Nanobody designs against a GP-PDE domain protein

Our target was a GP-PDE domain-containing protein from Rhodobacterales, possibly just one domain of it. The site was a surface made mostly of loops, with a few strand residues.

The target sequence: MLPKLKFLPIAHRGGNTDFPENTIASFKKALELGYTCIETDVQVSLDKVVYVYHDSDFKRLLDIDKKVSDTRSEEIDTYLLAGKHKIPRLQEVFDQFPETIFNIDAKSWDVVKPLADIIKESNAMSRVYIASFSDRRVRYLSKILGGKVKTVAGTLQVIKFIIGFLTGVRFSFSADFIQVPERKFGITLVSYRSMQYAKRIKIPVHVWTINDQHKMASLIQLGVNGIMTDECEKLKLVLEKSI

The starting nanobody: EVQLQASGGGLVQAGGSLRLSCAASGRDLSKYDVAWFRQAPGKEREFVTAIMWSLGRTSYTDSVKGRFTISRDNAKNTVYLEMNSLKPEDTAVYYCATTTFTYPVIGTEEEDYDYWGQGTQVTVSS

Here is the predicted structure of the unmutated complex.
């Protein structure tokens, strides 16, 4: 399907309506629905194995009061989300989904080197977006990957974007994408004004996390370049009607 | 400022070969989709081929499949179009173009591309 709106639907943590977030099953469902881009998160074990997992500990999803960074991969591999689904190793995800674009949020500095090594070893540099709140972390990751991956603006570049659309000053951005919530810092970040600025300086804007169909439609009409959603089927339906 | 320079056109006999080049400044082409379009006399500009940033995937319009090959040399920041078994109907001005965005699929319309090179003439005599 060719995008007429220059629009990227993104499965947030692979979606979570049918299967737990950040699992092989949720990723397979997203691809079945036609998604080509999956947003995911990485954490590193005590013995430096990279897992596809959002939280720094296992409390929310498994009720285990233990940090990922304090747990060996052998133990993590025994854990089952919703009693059925393993926490995937990133290597396994790259192997099973060789044609999928992954938007990967690097949550900590200790995951940076192992993440970069896996991206290189898997020849995945041409299908990875690197994101972090830290612009320094993104810049460092991009550098050690030879500048070949695409990058997402961290907090300082988002603040620069805000100043830009409020003042009209044409700033240059090192990031390839702006990925923001609708509102933050008491400011509406996704508005007619901000989107006209983004269009003028030619930087794509993705909005997260949007799960309401009416809001999806209104943001698409406003001209956003992508939506991250947990509600992957709902966004698919909205896009089918918005031809 | 993004600048594209298309070159390598010329006059060739039917059945011959040419290689077109699209060199860029102000943009690392390895991070973007790049396409070739062509415009024959009296016709609208049409999609020929593209190479994506993602996985290096390629697409070709039906009339050139098996004869044309798009490729990328990242060290030279250059995209090539190898044209073999040329036919008189391949006579056109050839343009290269690149995107501002990364699309989930290959764009085949002019409006999908934001930066355009000047054309290079390819003339295939019978």
């Amino acid at each position: 399907m060719l995008p007429k709106l220059k629009f990227l639907p993104i499965a947030h943590r692979g979606g979570n309506t049918d299967f737990p977030e950040n699992t092989i099953a949720s990723f397979k469902k997203a691809l079945e629905l036609g998604y080509t881009c999956i947003e995911t998160d990485v954490q590193v074990s005590l013995d430096k194995v990279v897992y596809v997992y959002h939280d720094s500990d296992f409390k929310r999803l498994l009720d285990i009061d233990k940090k990922v960074s304090d747990t060996r991969s052998e133990e993590i591999d025994t854990y089952l989300l919703a009693g059925k689904h393993k926490i995937p190793r990133l290597q396994e995800v790259f192997d099973q989904f060789p044609e999928t674009i992954f938007n990967i949020d690097a949550k900590s500095w200790d995951v940076v080197k192992p993440l970069a090594d896996i991206i290189k070893e898997s020849n995945a540099m041409s299908r990875v977006y690197i994101a972090s709140f830290s612009d320094r972390r993104v810049r460092y990751l991009s550098k050690i990957l030879g500048g070949k991956v695409k990058t997402v603006a961290g907090t300082l570049q988002v603040i620069k974007f805000i100043i830009g659309f409020l003042t009209g000053v044409r700033f240059s951005f090192s990031a390839d994408f702006i990925q923001v919530p609708e509102r933050k810092f008491g400011i509406t970040l996704v508005s007619y004004r901000s989107m006209q600025y983004a269009k003028r300086i030619k930087i794509p804007v993705h909005v997260w996390t949007i799960n309401d169909q009416h809001k999806m439609a209104s943001l698409i009409q406003l001209g956003v370049n992508g939506i991250m959603t947990d509600e992957c089927e709902k966004l698919k339906l909205v896009l089918e009607k918005s031809i | 400022e993004v600048q594209l320079q298309a070159s390598g056109g010329g006059l060739v006999q039917a059945g011959g070969s040419l290689r077109l080049s699209c060199a860029a400044s102000g943009r690392d082409l390895s991070k973007y989709d790049v396409a070739w379009f062509r415009q024959a006399p009296g016709k609208e500009r049409e999609f020929v081929t593209a190479i994506m940033w993602s996985l290096g995937r390629t697409s070709y319009t039906d009339s050139v499949k098996g004869r044309f090959t798009i490729s990328r040399d990242n060290a030279k920041n250059t995209v090539y179009l190898e044209m073999n078994s040329l036919k008189p109907e391949d006579t056109a001005v050839y343009y290269c173009a690149t995107t501002t965005f990364t699309y989930p699929v290959i764009g085949t319309e002019e409006e999908d591309y934001d930066y355009w090179g000047q054309g290079t003439q390819v003339t295939v005599s019978s």

Every structure and outcome here came from computation, and no affinity was measured. Numbering runs sequentially along each chain, without an antibody scheme. Each design was built on the baseline, the best binder up to that point, and compared with it.

1. We begin with L55Y, T102S and Y103I, through which predicted affinity fell. The binder's L55, in CDR2, had rested against target E99 and R127. In CDR3, T102 had hydrogen-bonded to target K150, and Y103 had lain against target K6. The variant could not be placed reliably, and no single replacement could be blamed.

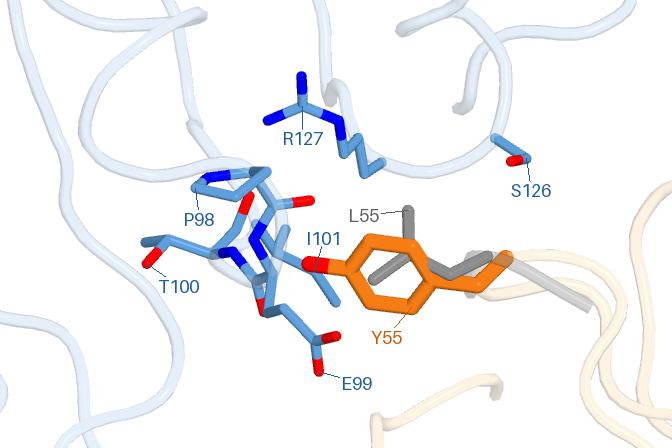
L55Y near target E99, S126 and R127, with the old side chain gray, the new one orange and target residues blue. The close-ups each come from a single predicted structure, whose polar contacts are dashed; the discussion ignores those that don't recur across predictions.

2. For this binder, F101E with V105E hindered predicted binding. The CDR3 ring at 101 had touched target K6, P204 and N225. Glutamate kept only P204 and added a hydrogen bond to target H206, perhaps a poor trade for a broad nonpolar surface. Position 105 made no lasting contact either way.

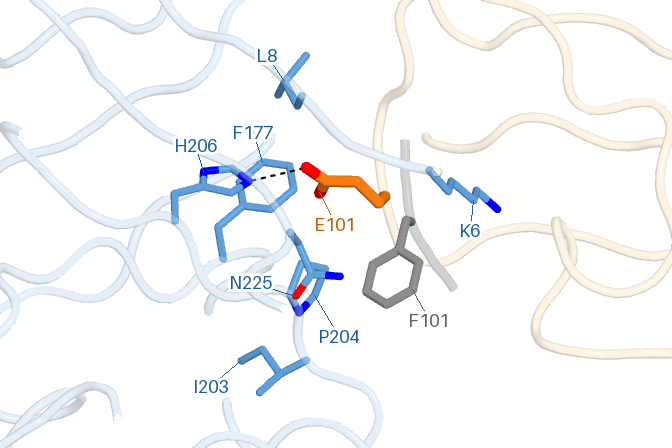
F101E near target K6, P204, H206 and N225.

3. With W53K, predicted binding went down sharply. This CDR2 tryptophan had spread across target I101, S126, R127, Y129 and K150. Lysine left the placement uncertain, probably because a thin, positive chain could not replace a flat ring between basic residues.

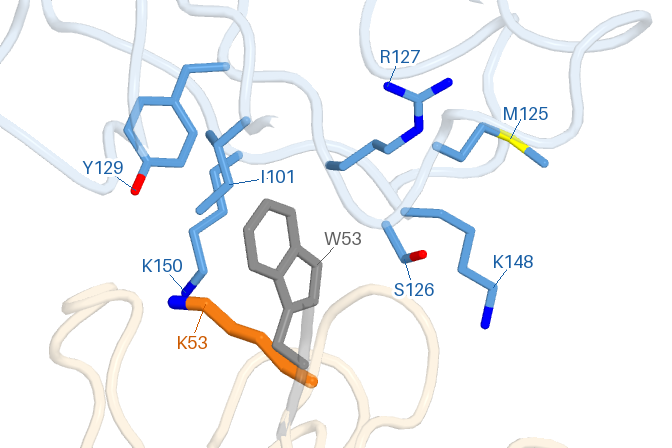
W53K, overlaid on the baseline pose, near target I101, R127, Y129 and K150.

4. In binding the target, K31A with Y115W presumably left the binder on par with the baseline. Alanine in CDR1 gave up the lysine's salt bridge to target D176 but kept a backbone hydrogen bond to target K150. Tryptophan in CDR3 leaned on target K202, as tyrosine had. The salt bridge therefore looked dispensable, but neither replacement was carried forward.

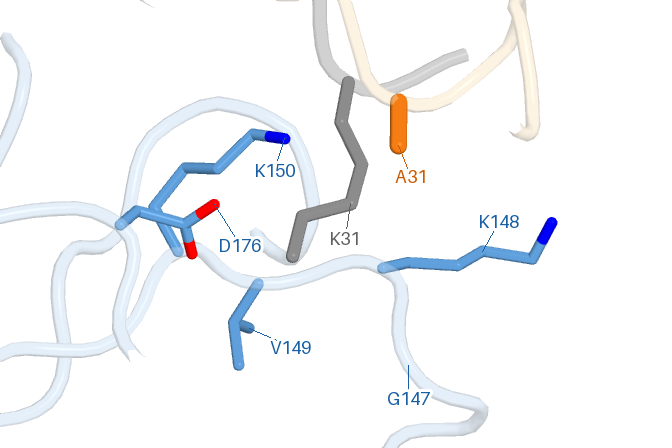
K31A near target V149, K150 and D176.

5. Predicted binding with L55D worsened greatly. Leucine had lain against target E99 and R127 while its backbone hydrogen-bonded to target S126. Aspartate gave no dependable model, plausibly because it removed nonpolar surface and put a negative charge near E99.

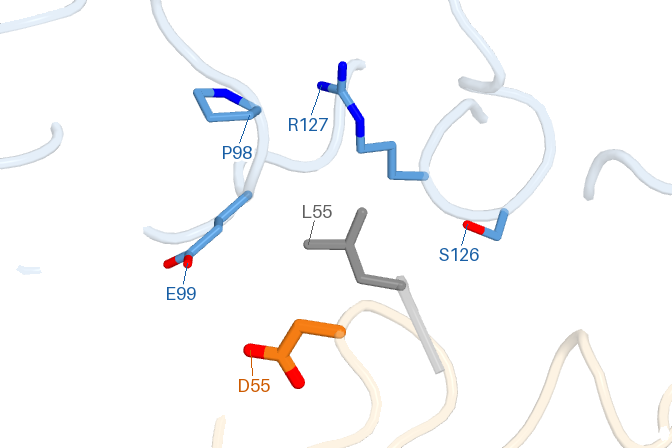
L55D near target E99, S126 and R127.

6. Through R57N and T100I, predicted affinity rose. Asparagine in CDR2 gave up the salt bridge to target E99, while isoleucine in CDR3 kept target K202 and also reached P204. Elsewhere, binder D28 and S30 engaged target K148. The added nonpolar contact may have helped, though the replacements were not tested separately. This became the baseline.

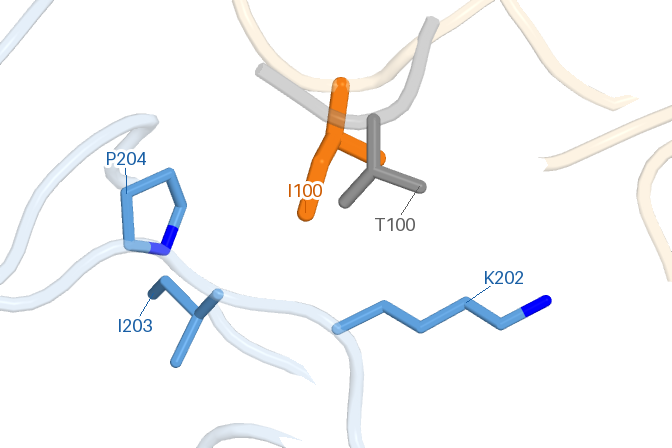
T100I near target K202, I203 and P204.

7. For this binder, D28H with P104V badly hindered predicted binding. D28 in CDR1 had formed a salt bridge with target K148, and P104 in CDR3 had nestled against target P3, T36 and I101. No clear binding arrangement emerged. Losing the charge or the proline's rigidity could have been responsible.

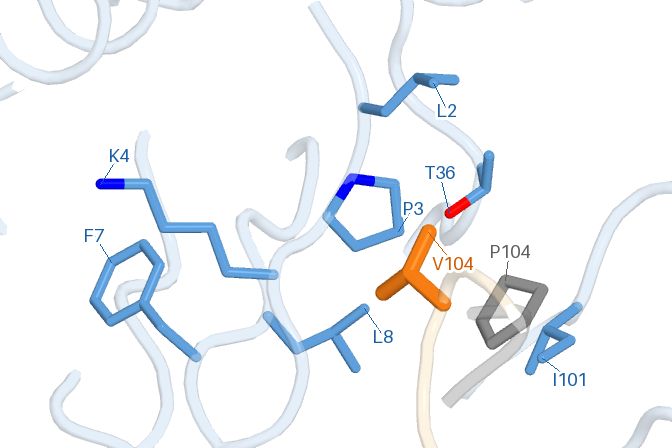
P104V, overlaid on the baseline pose, near target P3, T36 and I101.

8. Next came Y115D, and predicted binding went down. Aspartate formed a salt bridge with target K202, where tyrosine had lain against that lysine, and binder T102 and Y103 lost contacts. An exposed ion pair competes with water, so a ring along the lysine's hydrocarbon chain may have been worth more.

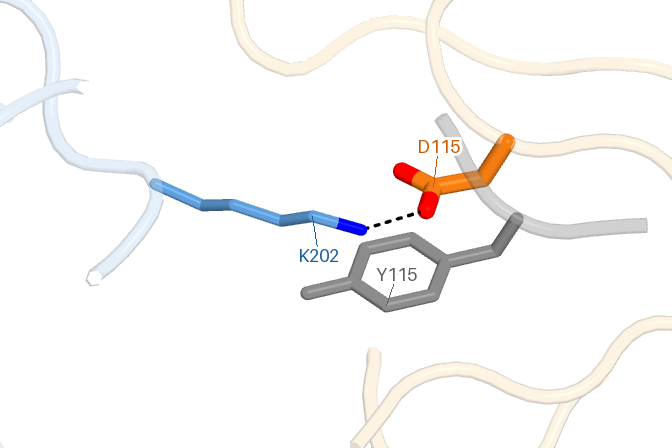
Y115D beside target K202.

9. K31V presumably made the binder superior to the baseline. Valine surrendered the salt bridge to target D176 and settled against target K148, V149 and K150. The pose shifted, and binder R27 took over the pairing with D176 while hydrogen-bonding to the target backbone at G147 and V149. A compact nonpolar group seemed to suit this spot, and the design became the baseline.

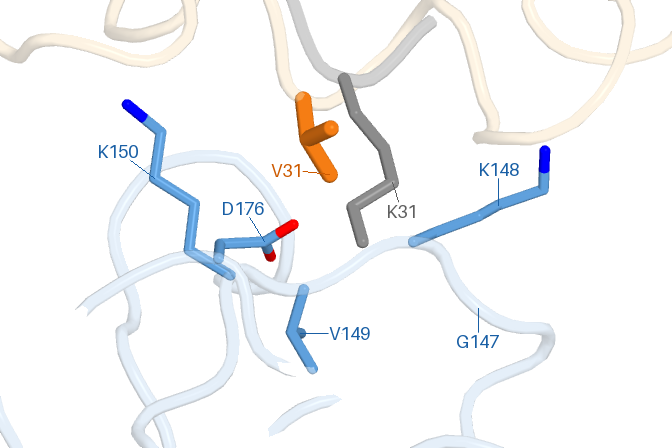
K31V near target K148, V149, K150 and D176.

10. Predicted binding with S30D worsened. The CDR1 serine had only grazed target K148, and aspartate pressed against it without forming a salt bridge. Binder N74 lost its hydrogen bond to K148, and binder I100 lost touch with target F177, so the cost may have been indirect.

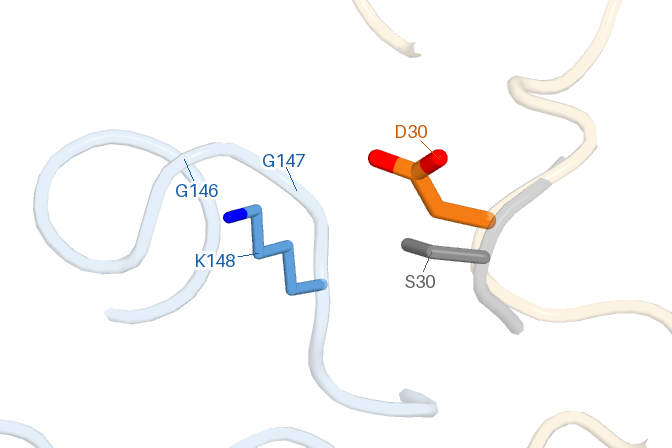
S30D near target G146, G147 and K148.

11. Through D112L and D114S, both in CDR3, predicted affinity fell steeply. D112 had merely brushed target K4 and K6, whereas D114 had formed a salt bridge with K6 and a backbone hydrogen bond to target K202. The variant's position was unresolved. Losing the salt bridge was the likelier cause, though it was not isolated.

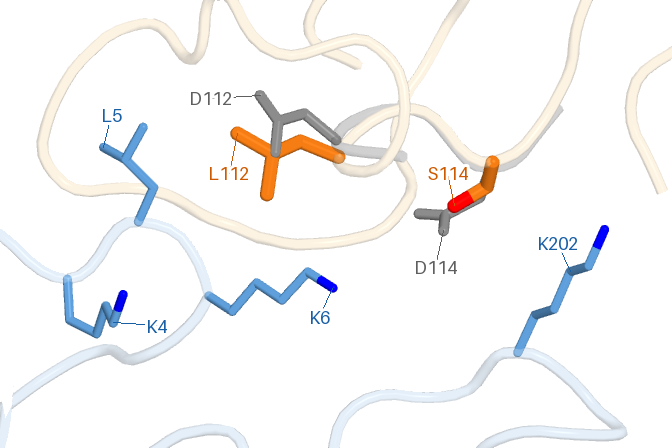
D112L and D114S near target K4, L5, K6 and K202.

12. For this binder, S54T, Y103R and Y115K greatly hindered predicted binding. S54 in CDR2 had touched target I101, and the tyrosines had lain against target K6 and K202. No trustworthy pose remained. Positive charges facing those lysines may have been repelled, but the threonine could also have contributed.

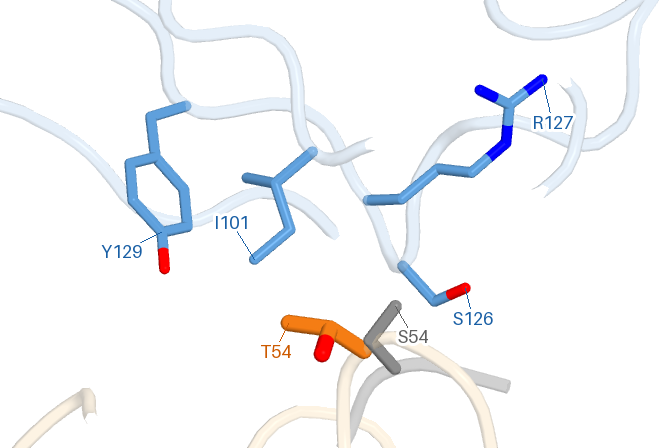
S54T near target I101, S126, R127 and Y129.

13. With I100Q, predicted binding went down a long way. The binder's isoleucine had by then been seated among target K150, D176, F177 and P204. Glutamine instead hydrogen-bonded to the target backbone at I201, the pose moved, and binder R27 lost its partners. This suggested that position 100 needed nonpolar bulk.

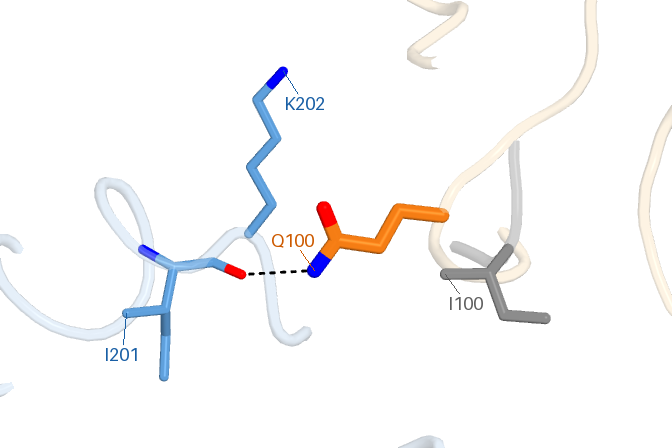
I100Q near target I201 and K202, with the old binder overlaid on the new pose.

14. F101I, Y103F and Y115E presumably made the binder far inferior to the baseline. Isoleucine kept target P204 but lost K6 and N225, while phenylalanine at 103 still met K6. Glutamate traded the tyrosine's contact for a salt bridge with target K202. The changes at 101 and 115 echoed designs 2 and 8, though their shares could not be separated.

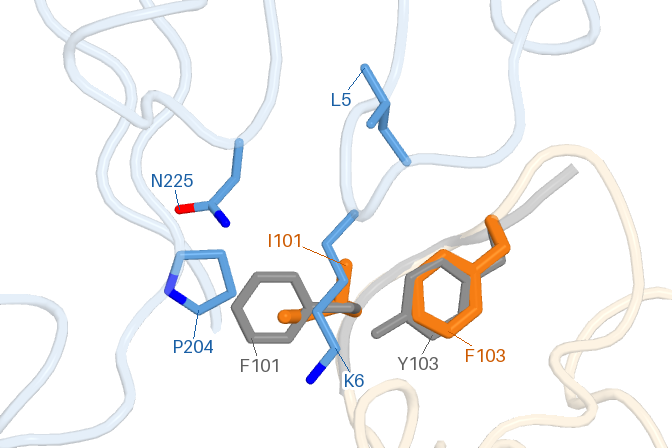
F101I and Y103F near target L5, K6, P204 and N225.

15. Predicted binding with V31A, E109Q and D112N worsened greatly. Alanine kept only target K150 from the valine's patch, and glutamine in CDR3 dropped a salt bridge to target K4. Position 112 remained marginal. Binder R27 lost its hydrogen bonds to the target backbone, and D28 its salt bridge, so a loosened CDR1 may have been part of the cause.

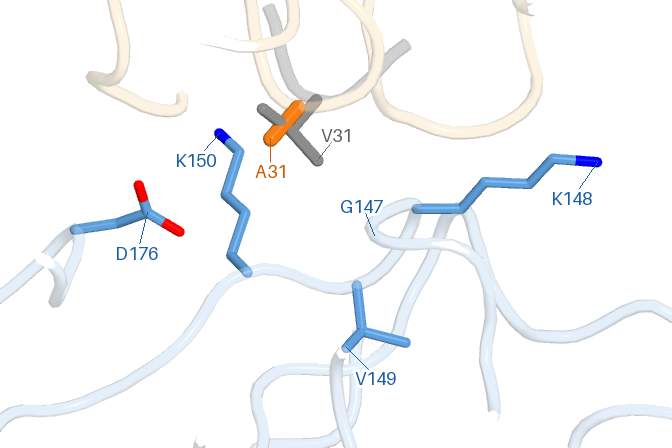
V31A near target K148, V149 and K150.

16. Through W53L, predicted affinity fell heavily. Tryptophan had covered target I101, S126 through Y129, and K150, and with leucine the binder could not be positioned with any certainty. Taken with the lysine in design 3, this suggested that the site needed a broad ring, and that being nonpolar was not enough.

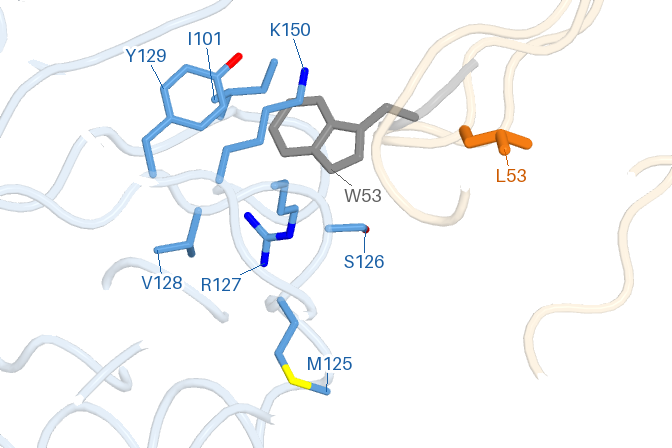
W53L near target I101, R127, V128, Y129 and K150.

17. For this binder, S30Q, N57R and D112F helped predicted binding. Glutamine reached beyond the serine to hydrogen-bond with the target backbone at G146 and G147. Arginine restored the salt bridge to target E99, and phenylalanine found target L5, which aspartate had not engaged. Binder R27 moved its hydrogen bonds to target F173 and S174, and binder D28 lost its salt bridge. Any of the replacements could have helped, and all were kept.

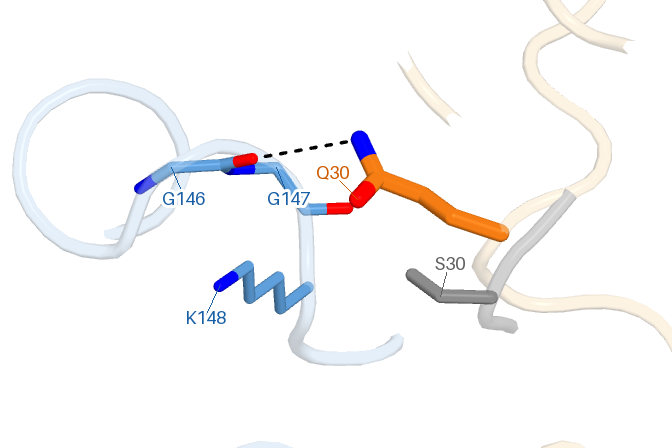
S30Q near target G146, G147 and K148.

That last design was the best overall, with a confidently modelled interface and far better predicted binding than the start. It carried S30Q, K31V, T100I and D112F, with position 57 back at arginine.

The final sequence: EVQLQASGGGLVQAGGSLRLSCAASGRDLQVYDVAWFRQAPGKEREFVTAIMWSLGRTSYTDSVKGRFTISRDNAKNTVYLEMNSLKPEDTAVYYCATTIFTYPVIGTEEEFYDYWGQGTQVTVSS

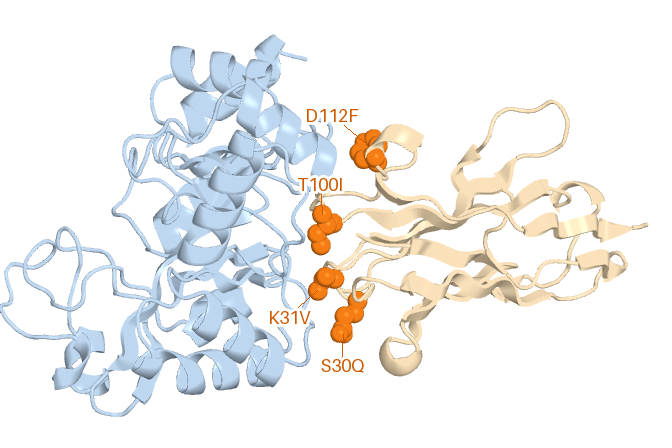
The final complex, with the target pale blue, the binder pale orange and side chains that differ from the start as orange spheres.

So what did this target want from a binder? The predictions most clearly favored tryptophan at 53 across target R127 and Y129, leucine at 55 beside it, valine at 31 against target K148 and K150, and isoleucine at 100 near target F177 and P204. They also favored rings at 101, 103 and 115 along target K6, P204 and K202, although 101 and 103 were only changed in combinations.

Support was less direct for glutamine at 30, phenylalanine at 112, and the salt bridges from binder R27, R57 and D114 to target D176, E99 and K6. The predictions argued against shrinking the tryptophan, making 55 or 100 polar, and placing aspartate at 30 or 115 just because a lysine was nearby. This lysine-rich surface often seemed to prefer side chains that lay along its lysines to new charges set against them.